# Mutating a nanobody against a nicotinate-nucleotide adenylyltransferase

The surface this nanobody covered was a patch of helices and neighbouring loops, mixing hydrophobic side chains with acidic ones. It belonged to a probable nicotinate-nucleotide adenylyltransferase from the Bacteroidota/Chlorobiota group. All structures and binding effects here came from computer prediction, not bench experiments.

Target sequence: MKTNIGLFGGAFDPIHLGHVAVVDSLLHHPELDEVWVVPTFHPSHRDKATIPFDDRVRLCETVFRDAPKVKVQALEKYLPPPSYTLKTLEFLQNEHPDYDFILCMGEDSARSLHQWFGYEQIIEKHRIFVAQRSESHKSDYDSDVRFHIEVIDHPMIDISSTESRERIVMHKALDEFLPEPVLTYLKEHPTLFH

Starting nanobody: QVQLVETGGGLVQPGGSLRLSCTASGFISRFSFSTWYRQAPGKQRELVAVISQSGSSTNYTDSVRGRFTISRDNTKNMVYLQMNSLKPEDTAVYYCNVWLNTSWGQGTQVTVSS

The predicted pose of the binder on its target:
């Protein structure tokens, strides 16, 4: 029997509790054996990340250190640029022929999935899990994407998005929005976001 | 490893109330939310309510909003679910957990007779 790995990529610049909630949902999914968190070396939607790659990896490792079924993978810095998910999947599948990698993402990534490099190869070879809020509908995605994804209940997905946004106040939201290691990091780097 | 013990279930009539308690022991990180889930016979386990470690942030699934209240007492390492205006569709085994923990307690049965 093959081991099913949920592959959760992102910039994690920085990792926040929304990311942690997605990982929590994946860990409770009956078809996944492990969740691999893969920070992106060159985030595709900006010239550079705000937080250095090695720090983003370390923050993820600290956040998940007590979750033994979560593995943080720093592999993308060793792959040829640009950081394409298809290339990461190809590398991992070659390294682990006895694993099945299921690509996992949030709603925002799913909305642009059809534009990803190698999209057709990805959907041909890999199952795709999308963690979304219960009030969201597949009609928000490209018509082809809708036929190739499996929707997963996000723990925060069953919670009203309007109430969640109303609870986010900039100063309070940082304490209840970011994991404690991230809050400590930001205090040590106060000019990073100026 | 986190150990979870759920108590407070029972048989009630529609419109009744119950208060569930969750004791958690072991390491729990300071940023972890605590959750209540429920699982009706033949159904998948579903999220019911979440609460932040400080207790200042809560949320609920729509079917229980306004009827259930999640709370916590950090001095006792307890999380509670106050269930009011119970309906037959609330019948389930109720489980508590903390984020990122994959071990489950035995749960506590809530039965709302119709």
């Amino acid at each position: 029997m093959k081991t099913n790995i949920g592959l959760f990529g992102g910039a994690f610049d920085p990792i926040h509790l929304g990311h942690v909630a997605v990982v929590d949902s994946l860990l409770h999914h009956p078809e996944l054996d492990e969740v691999w968190v893969v920070p992106t070396f060159h985030p595709s939607h900006r010239d550079k990340a705000t937080i250095p790659f090695d720090d983003r990896v370390r923050l993820c490792e600290t956040v998940f250190r007590d979750a033994p079924k979560v593995k943080v993978q720093a592999l993308e810095k060793y792959l040829p640029p640009p950081s394409y998910t298809l290339k990461t999947l190809e590398f991992l599948q070659n390294e682990h022929p006895d694993y099945d990698f299921i690509l996992c993402m949030g709603e925002d990534s799913a909305r642009s999935l059809h534009q990803w490099f190698g999209y057709e190869q990805i959907i041909e070879k890999h199952r795709i899990f999308v963690a979304q809020r219960s009030e969201s509908h597949k009609s928000d995605y490209d018509s082809d994407v809708r036929f190739h994804i499996e929707v997963i209940d996000h723990p925060m997905i069953d919670i009203s998005s309007t109430e969640s946004r109303e609870r986010i106040v900039m100063h309070k939201a940082l304490d209840e929005f970011l994991p404690e290691p991230v809050l400590t990091y930001l205090k040590e780097h106060p000019t990073l976001f100026h | 490893q986190v150990q979870l013990v759920e108590t407070g279930g029972g048989l009630v009539q529609p419109g009744g109330s119950l208060r569930l308690s969750c004791t958690a022991s072991g390491f729990i990180s300071r940023f972890s939310f605590s959750t209540w889930y429920r699982q009706a016979p033949g159904k998948q386990r579903e999220l019911v309510a979440v609460i932040s470690q400080s207790g200042s942030s809560t949320n609920y699934t729509d079917s229980v909003r306004g009827r259930f209240t999640i709370s916590r007492d950090n001095t006792k390492n307890m999380v509670y679910l106050q269930m009011n205006s119970l309906k037959p569709e609330d019948t389930a085994v109720y489980y508590c957990n903390v984020w990122l923990n994959t071990s489950w307690g035995q749960g506590t049965q809530v039965t709302v007779s119709s």

Numbering runs sequentially along each chain, not by an antibody scheme. At the start, the binder's CDR1 lay against the target's Leu17, Val63 and Pro179, CDR2 hydrogen-bonded to Glu176, and CDR3 rested on the helix carrying Val20 and Asp24. Every mutation was in the binder, and each variant was built on and compared with the baseline, the best design up to that point.

## Serine 57 to aspartate

In the aspartate 57 variant, the predicted bond with the target was about as strong as in the baseline. Ser57, in CDR2, had only grazed the target's Glu176. Aspartate put a negative charge near that glutamate, which would normally be unfavourable, but the position may have been too peripheral for it to matter. Serine stayed.

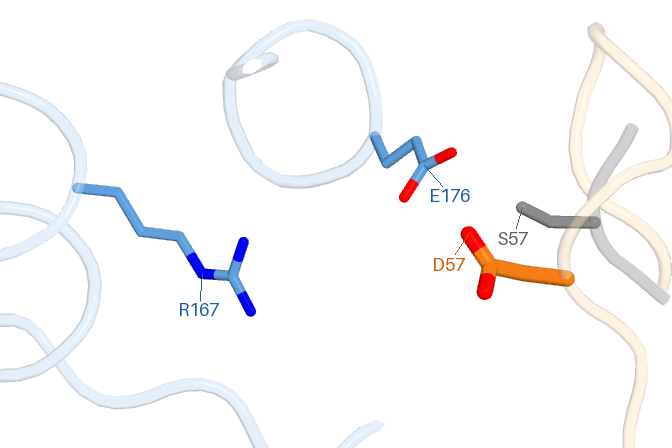
Serine 57 to aspartate near Arg167 and Glu176, with the old side chain gray, the new one orange and target residues blue. Throughout, dashed lines are the polar contacts of just the one model drawn; only those that persist from model to model count as bonds in the text.

## Phenylalanine 31 to proline, leucine 100 to phenylalanine

This variant's predicted binding fell far short of the baseline's, and it had no reliable docked position. In CDR1, Phe31 had packed against the target's Leu17, Val63, Pro179 and Pro181. In CDR3, Leu100 had nestled against Val20, Asp24, Leu27 and Phe64. Proline may have covered too little, or phenylalanine may have been too bulky. Neither was kept.

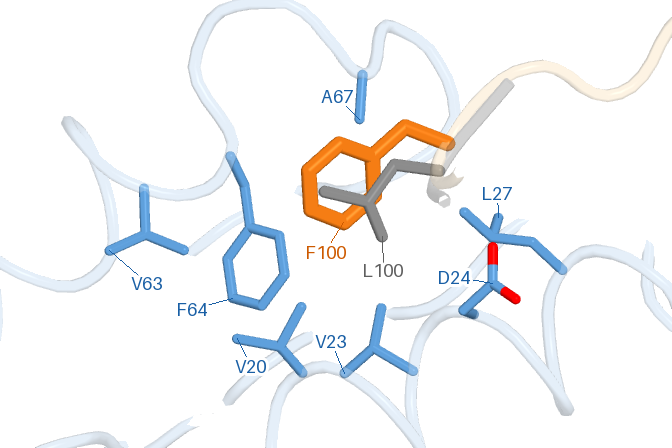
Leucine 100 to phenylalanine, with target residues including Val20, Asp24, Leu27 and Phe64.

## Serine 54 to tyrosine, threonine 102 to phenylalanine

Basically, this pair pushed predicted binding downward, leaving the pose uncertain. Ser54 in CDR2 had hydrogen-bonded to the target's Glu176, and Thr102 in CDR3 had touched Leu27. Either spot might have lacked room for an aromatic ring, and both mutations were dropped.

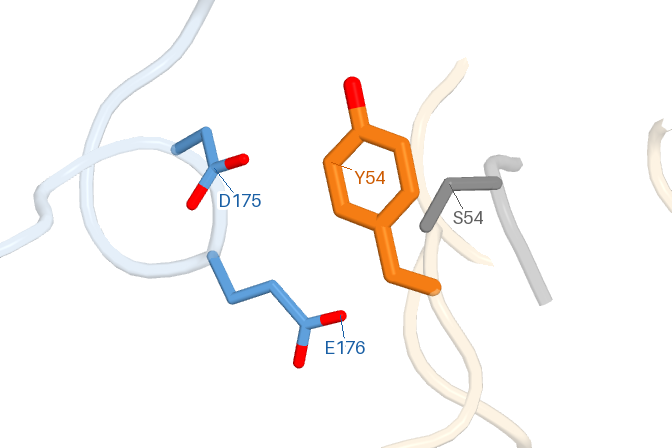
Serine 54 to tyrosine beside the target's Asp175 and Glu176.

## Phenylalanine 33 to lysine, leucine 100 to phenylalanine

With these mutations, the modelled bond with the target was weaker than in the baseline, and the nanobody docked differently. Phe33 in CDR1 had only brushed the target's Leu17, whereas Lys33 formed a salt bridge with Glu176. Phe100 lay on Ile157, away from leucine's site and its backbone hydrogen bond to Asp24. The new charge pair apparently did not make up for the rearrangement, and the baseline stood.

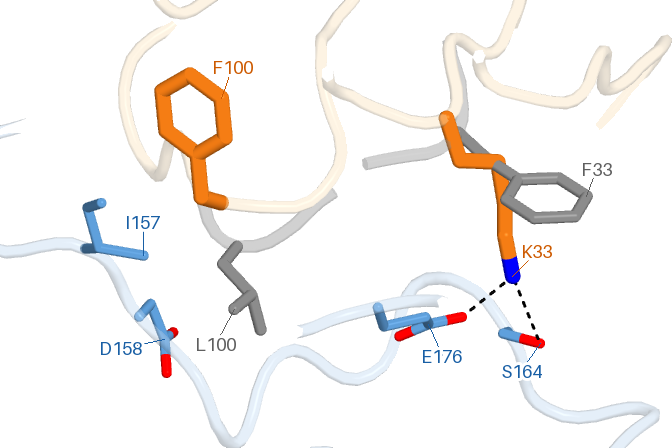
Leucine 100 to phenylalanine and phenylalanine 33 to lysine near Ile157 and Glu176, with the old binder laid onto the new pose.

## Phenylalanine 31 to tryptophan

The tryptophan 31 variant outperformed the baseline in predicted binding. The larger ring kept the target's Leu17, Val63 and Pro179, gave up Pro181, and reached Val20 and Glu180. It probably buried more of this largely hydrophobic patch, enough to offset the binder's Phe27 leaving Asp66 and Thr102 leaving Leu27. Trp31 was carried forward.

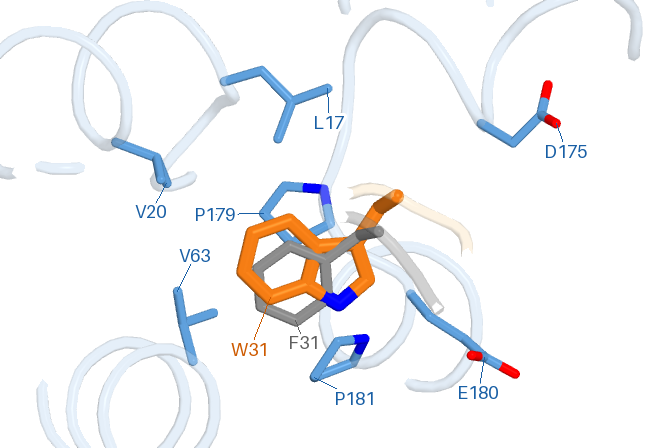
Phenylalanine 31 to tryptophan, with the target's Leu17, Val20, Val63, Pro179 and Glu180.

## Serine 57 to asparagine, tryptophan 99 to lysine

Basically, these mutations sent predicted binding sharply downward, and no dependable pose emerged. In this baseline, Ser57 had hydrogen-bonded to the target's Glu176, while Trp99 in CDR3 had covered Leu17, Val20, Ala21, Asp24 and Ile157. Putting a charge on that mostly nonpolar surface looked the likelier cause, though the pair could not prove it. Both were discarded.

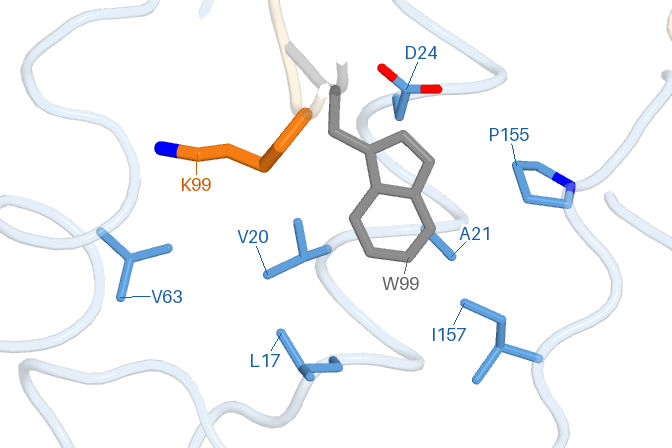
Tryptophan 99 to lysine, with the target's Leu17, Val20, Ala21, Asp24 and Ile157.

## Tryptophan 31 to isoleucine, phenylalanine 33 to tyrosine

In this variant, the computed bond with the target was weaker than in the baseline. Ile31 held the target's Val63, Pro179 and Glu180 and picked up Pro181, but no longer reached Leu17 or Val20. Tyr33 lay on Ile157 just as phenylalanine had. That suggested the shorter reach at 31 was the problem. The baseline was unchanged.

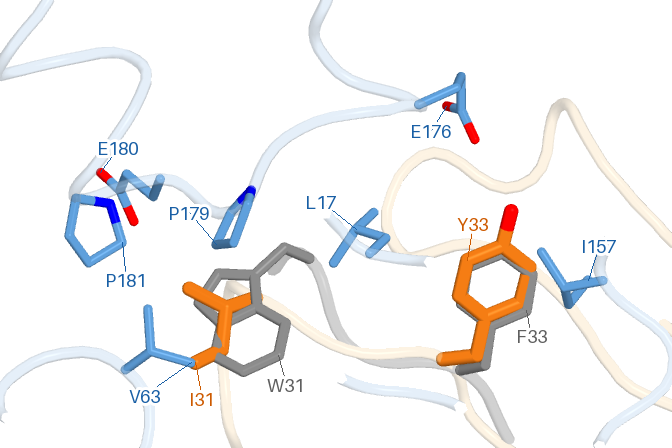
Tryptophan 31 to isoleucine and phenylalanine 33 to tyrosine, with the target's Leu17, Val63, Ile157 and Pro179.

## Phenylalanine 33 to tyrosine, serine 57 to tyrosine

The double tyrosine variant's predicted binding surpassed the baseline's. This time Tyr33 kept the target's Ile157, added Leu17 and hydrogen-bonded to the backbone of Glu176. Tyr57 traded serine's bond to Glu176 for one to the Met156 backbone and packed against Ile157. The framework's Leu47 also met the target's Asp153.

Tyrosine offers both a ring and a hydroxyl, which plausibly suited nonpolar side chains bordered by exposed backbone. Neither mutation was tested alone, so the credit was shared, and both entered the baseline.

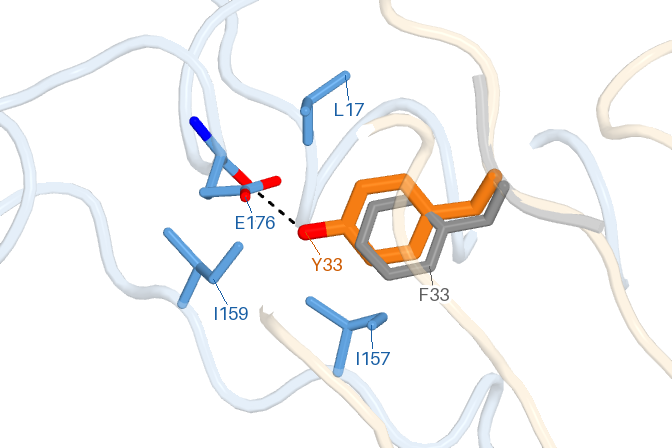
Phenylalanine 33 to tyrosine among the target's Leu17, Ile157, Ile159 and Glu176.

## Asparagine 59 to glutamine, leucine 100 to proline

Basically, this combination drove predicted binding far downward, with no trustworthy pose. Asn59 in CDR2 had packed on the target's Met156 and hydrogen-bonded to its backbone. Leu100 had touched Val20, Asp24 and Phe64, with a backbone hydrogen bond to Asp24. Proline has no backbone NH to donate, and glutamine's extra length may have misplaced its amide. Neither was retained.

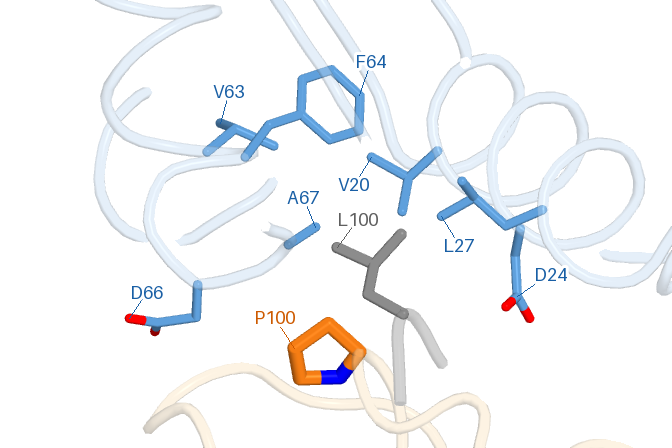
Leucine 100 to proline, with the target's Val20, Asp24 and Phe64.

## Tyrosine 33 to arginine, serine 54 to alanine

Here the predicted bond with the target was weaker than in the baseline, and the pose shifted. Arg33 barely reached the target's Met156, abandoning tyrosine's contacts with Leu17, Ile157 and Glu176. Ala54 lacked serine's hydroxyl but still bonded to Glu176 through its backbone.

The binder's Phe27 gained contacts with Thr62, Arg65 and Asp66, while its Tyr37, Leu47 and Val50 lost theirs with His28, Asp153 and Met156, respectively. As with lysine earlier, a positive charge at 33 accompanied a displaced binder, though again alongside another mutation. The pair was dropped.

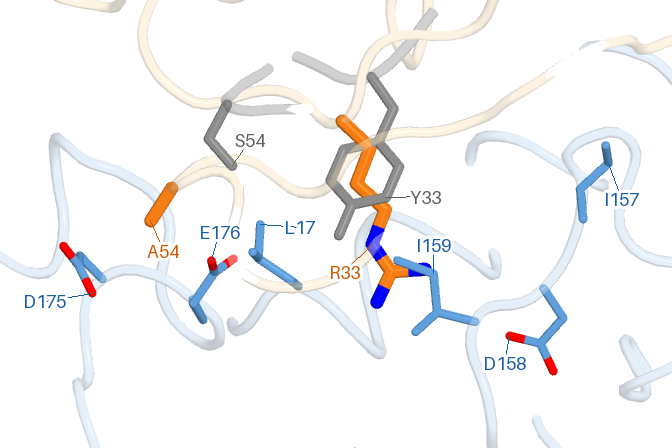
Tyrosine 33 to arginine and serine 54 to alanine, with the target's Leu17, Ile157 and Glu176.

## Glutamine 53 to histidine, tryptophan 99 to phenylalanine

This variant's modelled binding outperformed the baseline's. Position 53, in CDR2, made no lasting target contact as either residue. Phe99 kept the target's Val20, Ala21, Asp24 and Ile157 and exchanged Leu17 for Pro155. The binder's Tyr57 gained Phe177, although Trp31 lost Val20, Tyr37 lost His28 and Leu47 lost Asp153.

The smaller ring may have seated better, but the contacts did not clearly explain the gain, and an indirect effect of His53 remained possible. Both were carried forward.

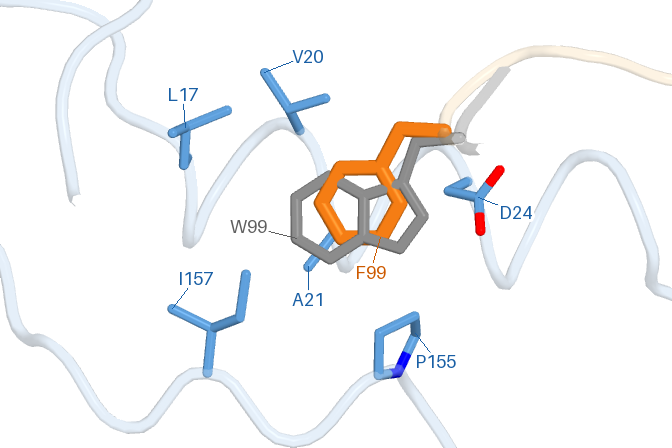
Tryptophan 99 to phenylalanine, with the target's Leu17, Val20, Ala21, Asp24, Pro155 and Ile157.

## Isoleucine 28 to threonine, serine 56 to glycine

Basically, these mutations moved predicted binding almost nowhere. Ile28 in CDR1 had no consistent partner, while Thr28 hydrogen-bonded to the target's Asp66. In CDR2, Gly56 gave up serine's hydrogen bond to Glu176, and the binder's Thr61 gained contact with Met156. The changes may have cancelled out, or each mattered little. The baseline stayed.

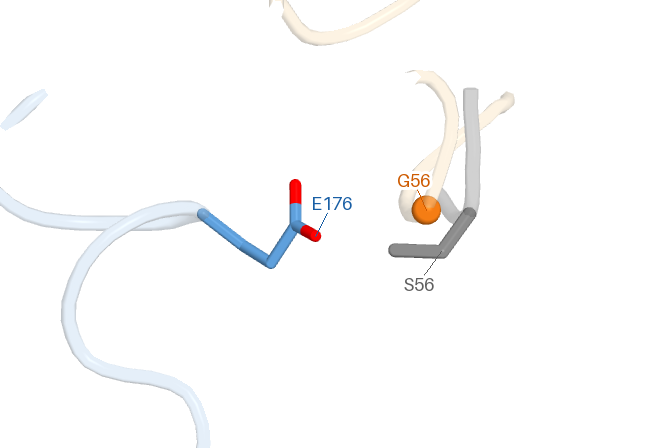
Serine 56 to glycine beside the target's Glu176.

## Phenylalanine 99 to lysine

In the lysine 99 variant, the predicted bond with the target was much weaker than in the baseline. Of phenylalanine's partners, lysine kept only Val20, and it formed no salt bridge with nearby Asp24. The binder's Trp31 also lost Leu17 and Pro179, and Tyr33 lost its bond to the Glu176 backbone. New hydrogen bonds from Tyr33 to Asp24 and from Asn101 to His28 did not compensate.

This single mutation suggested that the ring at 99 both covered nonpolar surface and helped keep CDR1 seated. Phe99 stayed.

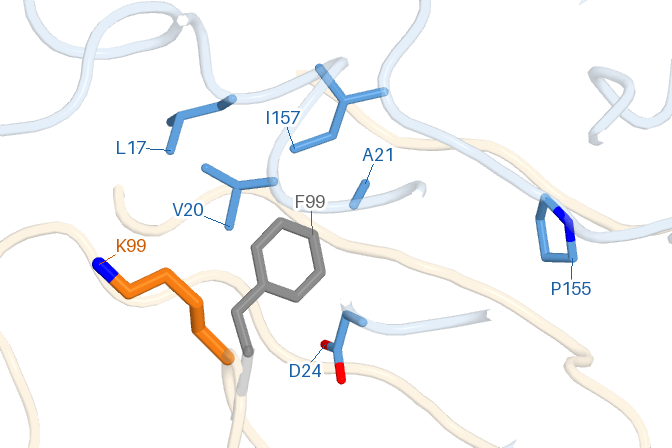
Phenylalanine 99 to lysine, with the target's Val20, Ala21, Asp24, Pro155 and Ile157.

## Leucine 100 to lysine

The lysine 100 variant underperformed the baseline by a wide margin in predicted binding, and could not be placed with confidence. Leucine had packed against the target's Val20, Asp24 and Phe64. Burying a charge there was probably costly, even beside an aspartate. With phenylalanine and proline also appearing only in poorer variants, the site seemed to favor leucine's shape as well as its hydrophobicity. Leu100 stayed.

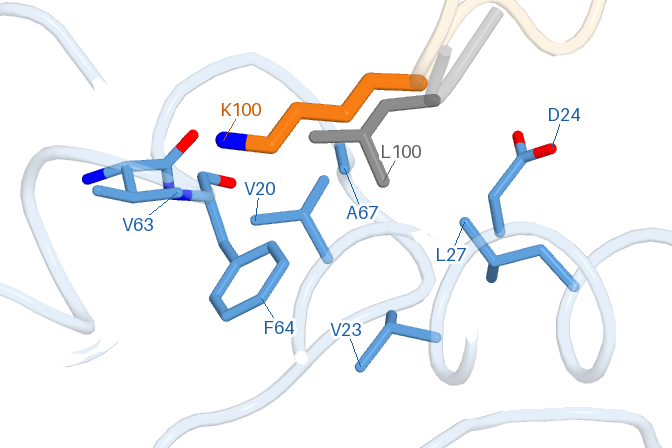
Leucine 100 to lysine near Val20, Asp24 and Phe64, with the variant laid onto the earlier design's pose.

## Serine 56 to glycine

Basically, glycine 56 on its own left predicted binding about where it was. The hydrogen bond to the target's Glu176 again gave way to a glancing contact, and the binder's Asp62 came near the like-charged Glu135. Ser56's bond seemed dispensable, perhaps because Ser52 and Ser54 also served that glutamate. The mutation was not adopted.

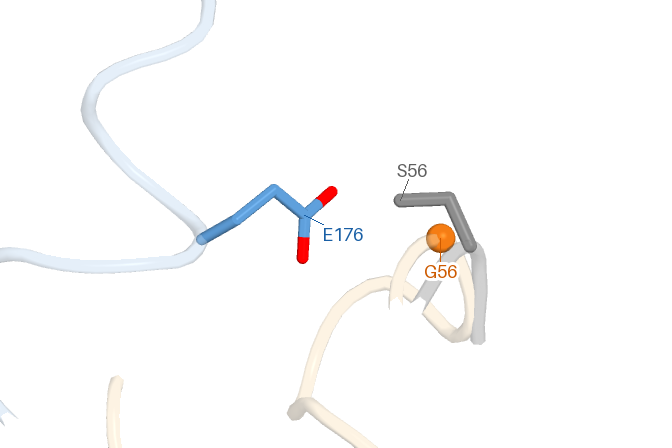
Serine 56 to glycine, shown with the target's Glu176.

## The resulting design and what the target wants

The best design overall carried Trp31, Tyr33, His53, Tyr57 and Phe99. Its predicted binding was far better than the starting nanobody's, and its interface was modelled with confidence.

Final sequence: QVQLVETGGGLVQPGGSLRLSCTASGFISRWSYSTWYRQAPGKQRELVAVISHSGSYTNYTDSVRGRFTISRDNTKNMVYLQMNSLKPEDTAVYYCNVFLNTSWGQGTQVTVSS

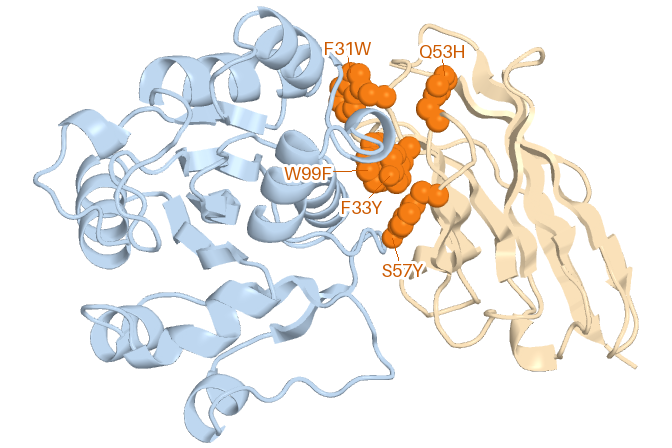
The whole final complex, with the target pale blue, the binder pale orange and side chains that differ from the start as orange spheres.

The predictions favored a hydrophobic core made by binder positions 31, 99 and 100. Position 31 did best with tryptophan, lying on the target's Leu17 and Pro179 to Pro181. Position 99 wanted an aromatic ring over Val20, Ala21 and Ile157, with phenylalanine in the best design. Position 100 favored leucine against Val20 and Phe64, with its backbone bonded to Asp24.

Around that core, the predictions favored tyrosines at 33 and 57 together, packing on the target's Ile157 and hydrogen-bonding to nearby backbone. Asn59 held Met156, and small polar residues at 52, 54 and 56 met Glu176, though 56 tolerated glycine.

The clearest thing to avoid, by these predictions, was lysine at 99 or 100, however inviting the target's Asp24 looked. Positive charge at 33, smaller side chains at 31, phenylalanine or proline at 100, and aromatic rings at 54 and 102 were also suspect, though seen only in paired mutations. Despite its acidic residues, this surface favored well-fitted nonpolar packing edged with hydrogen bonds.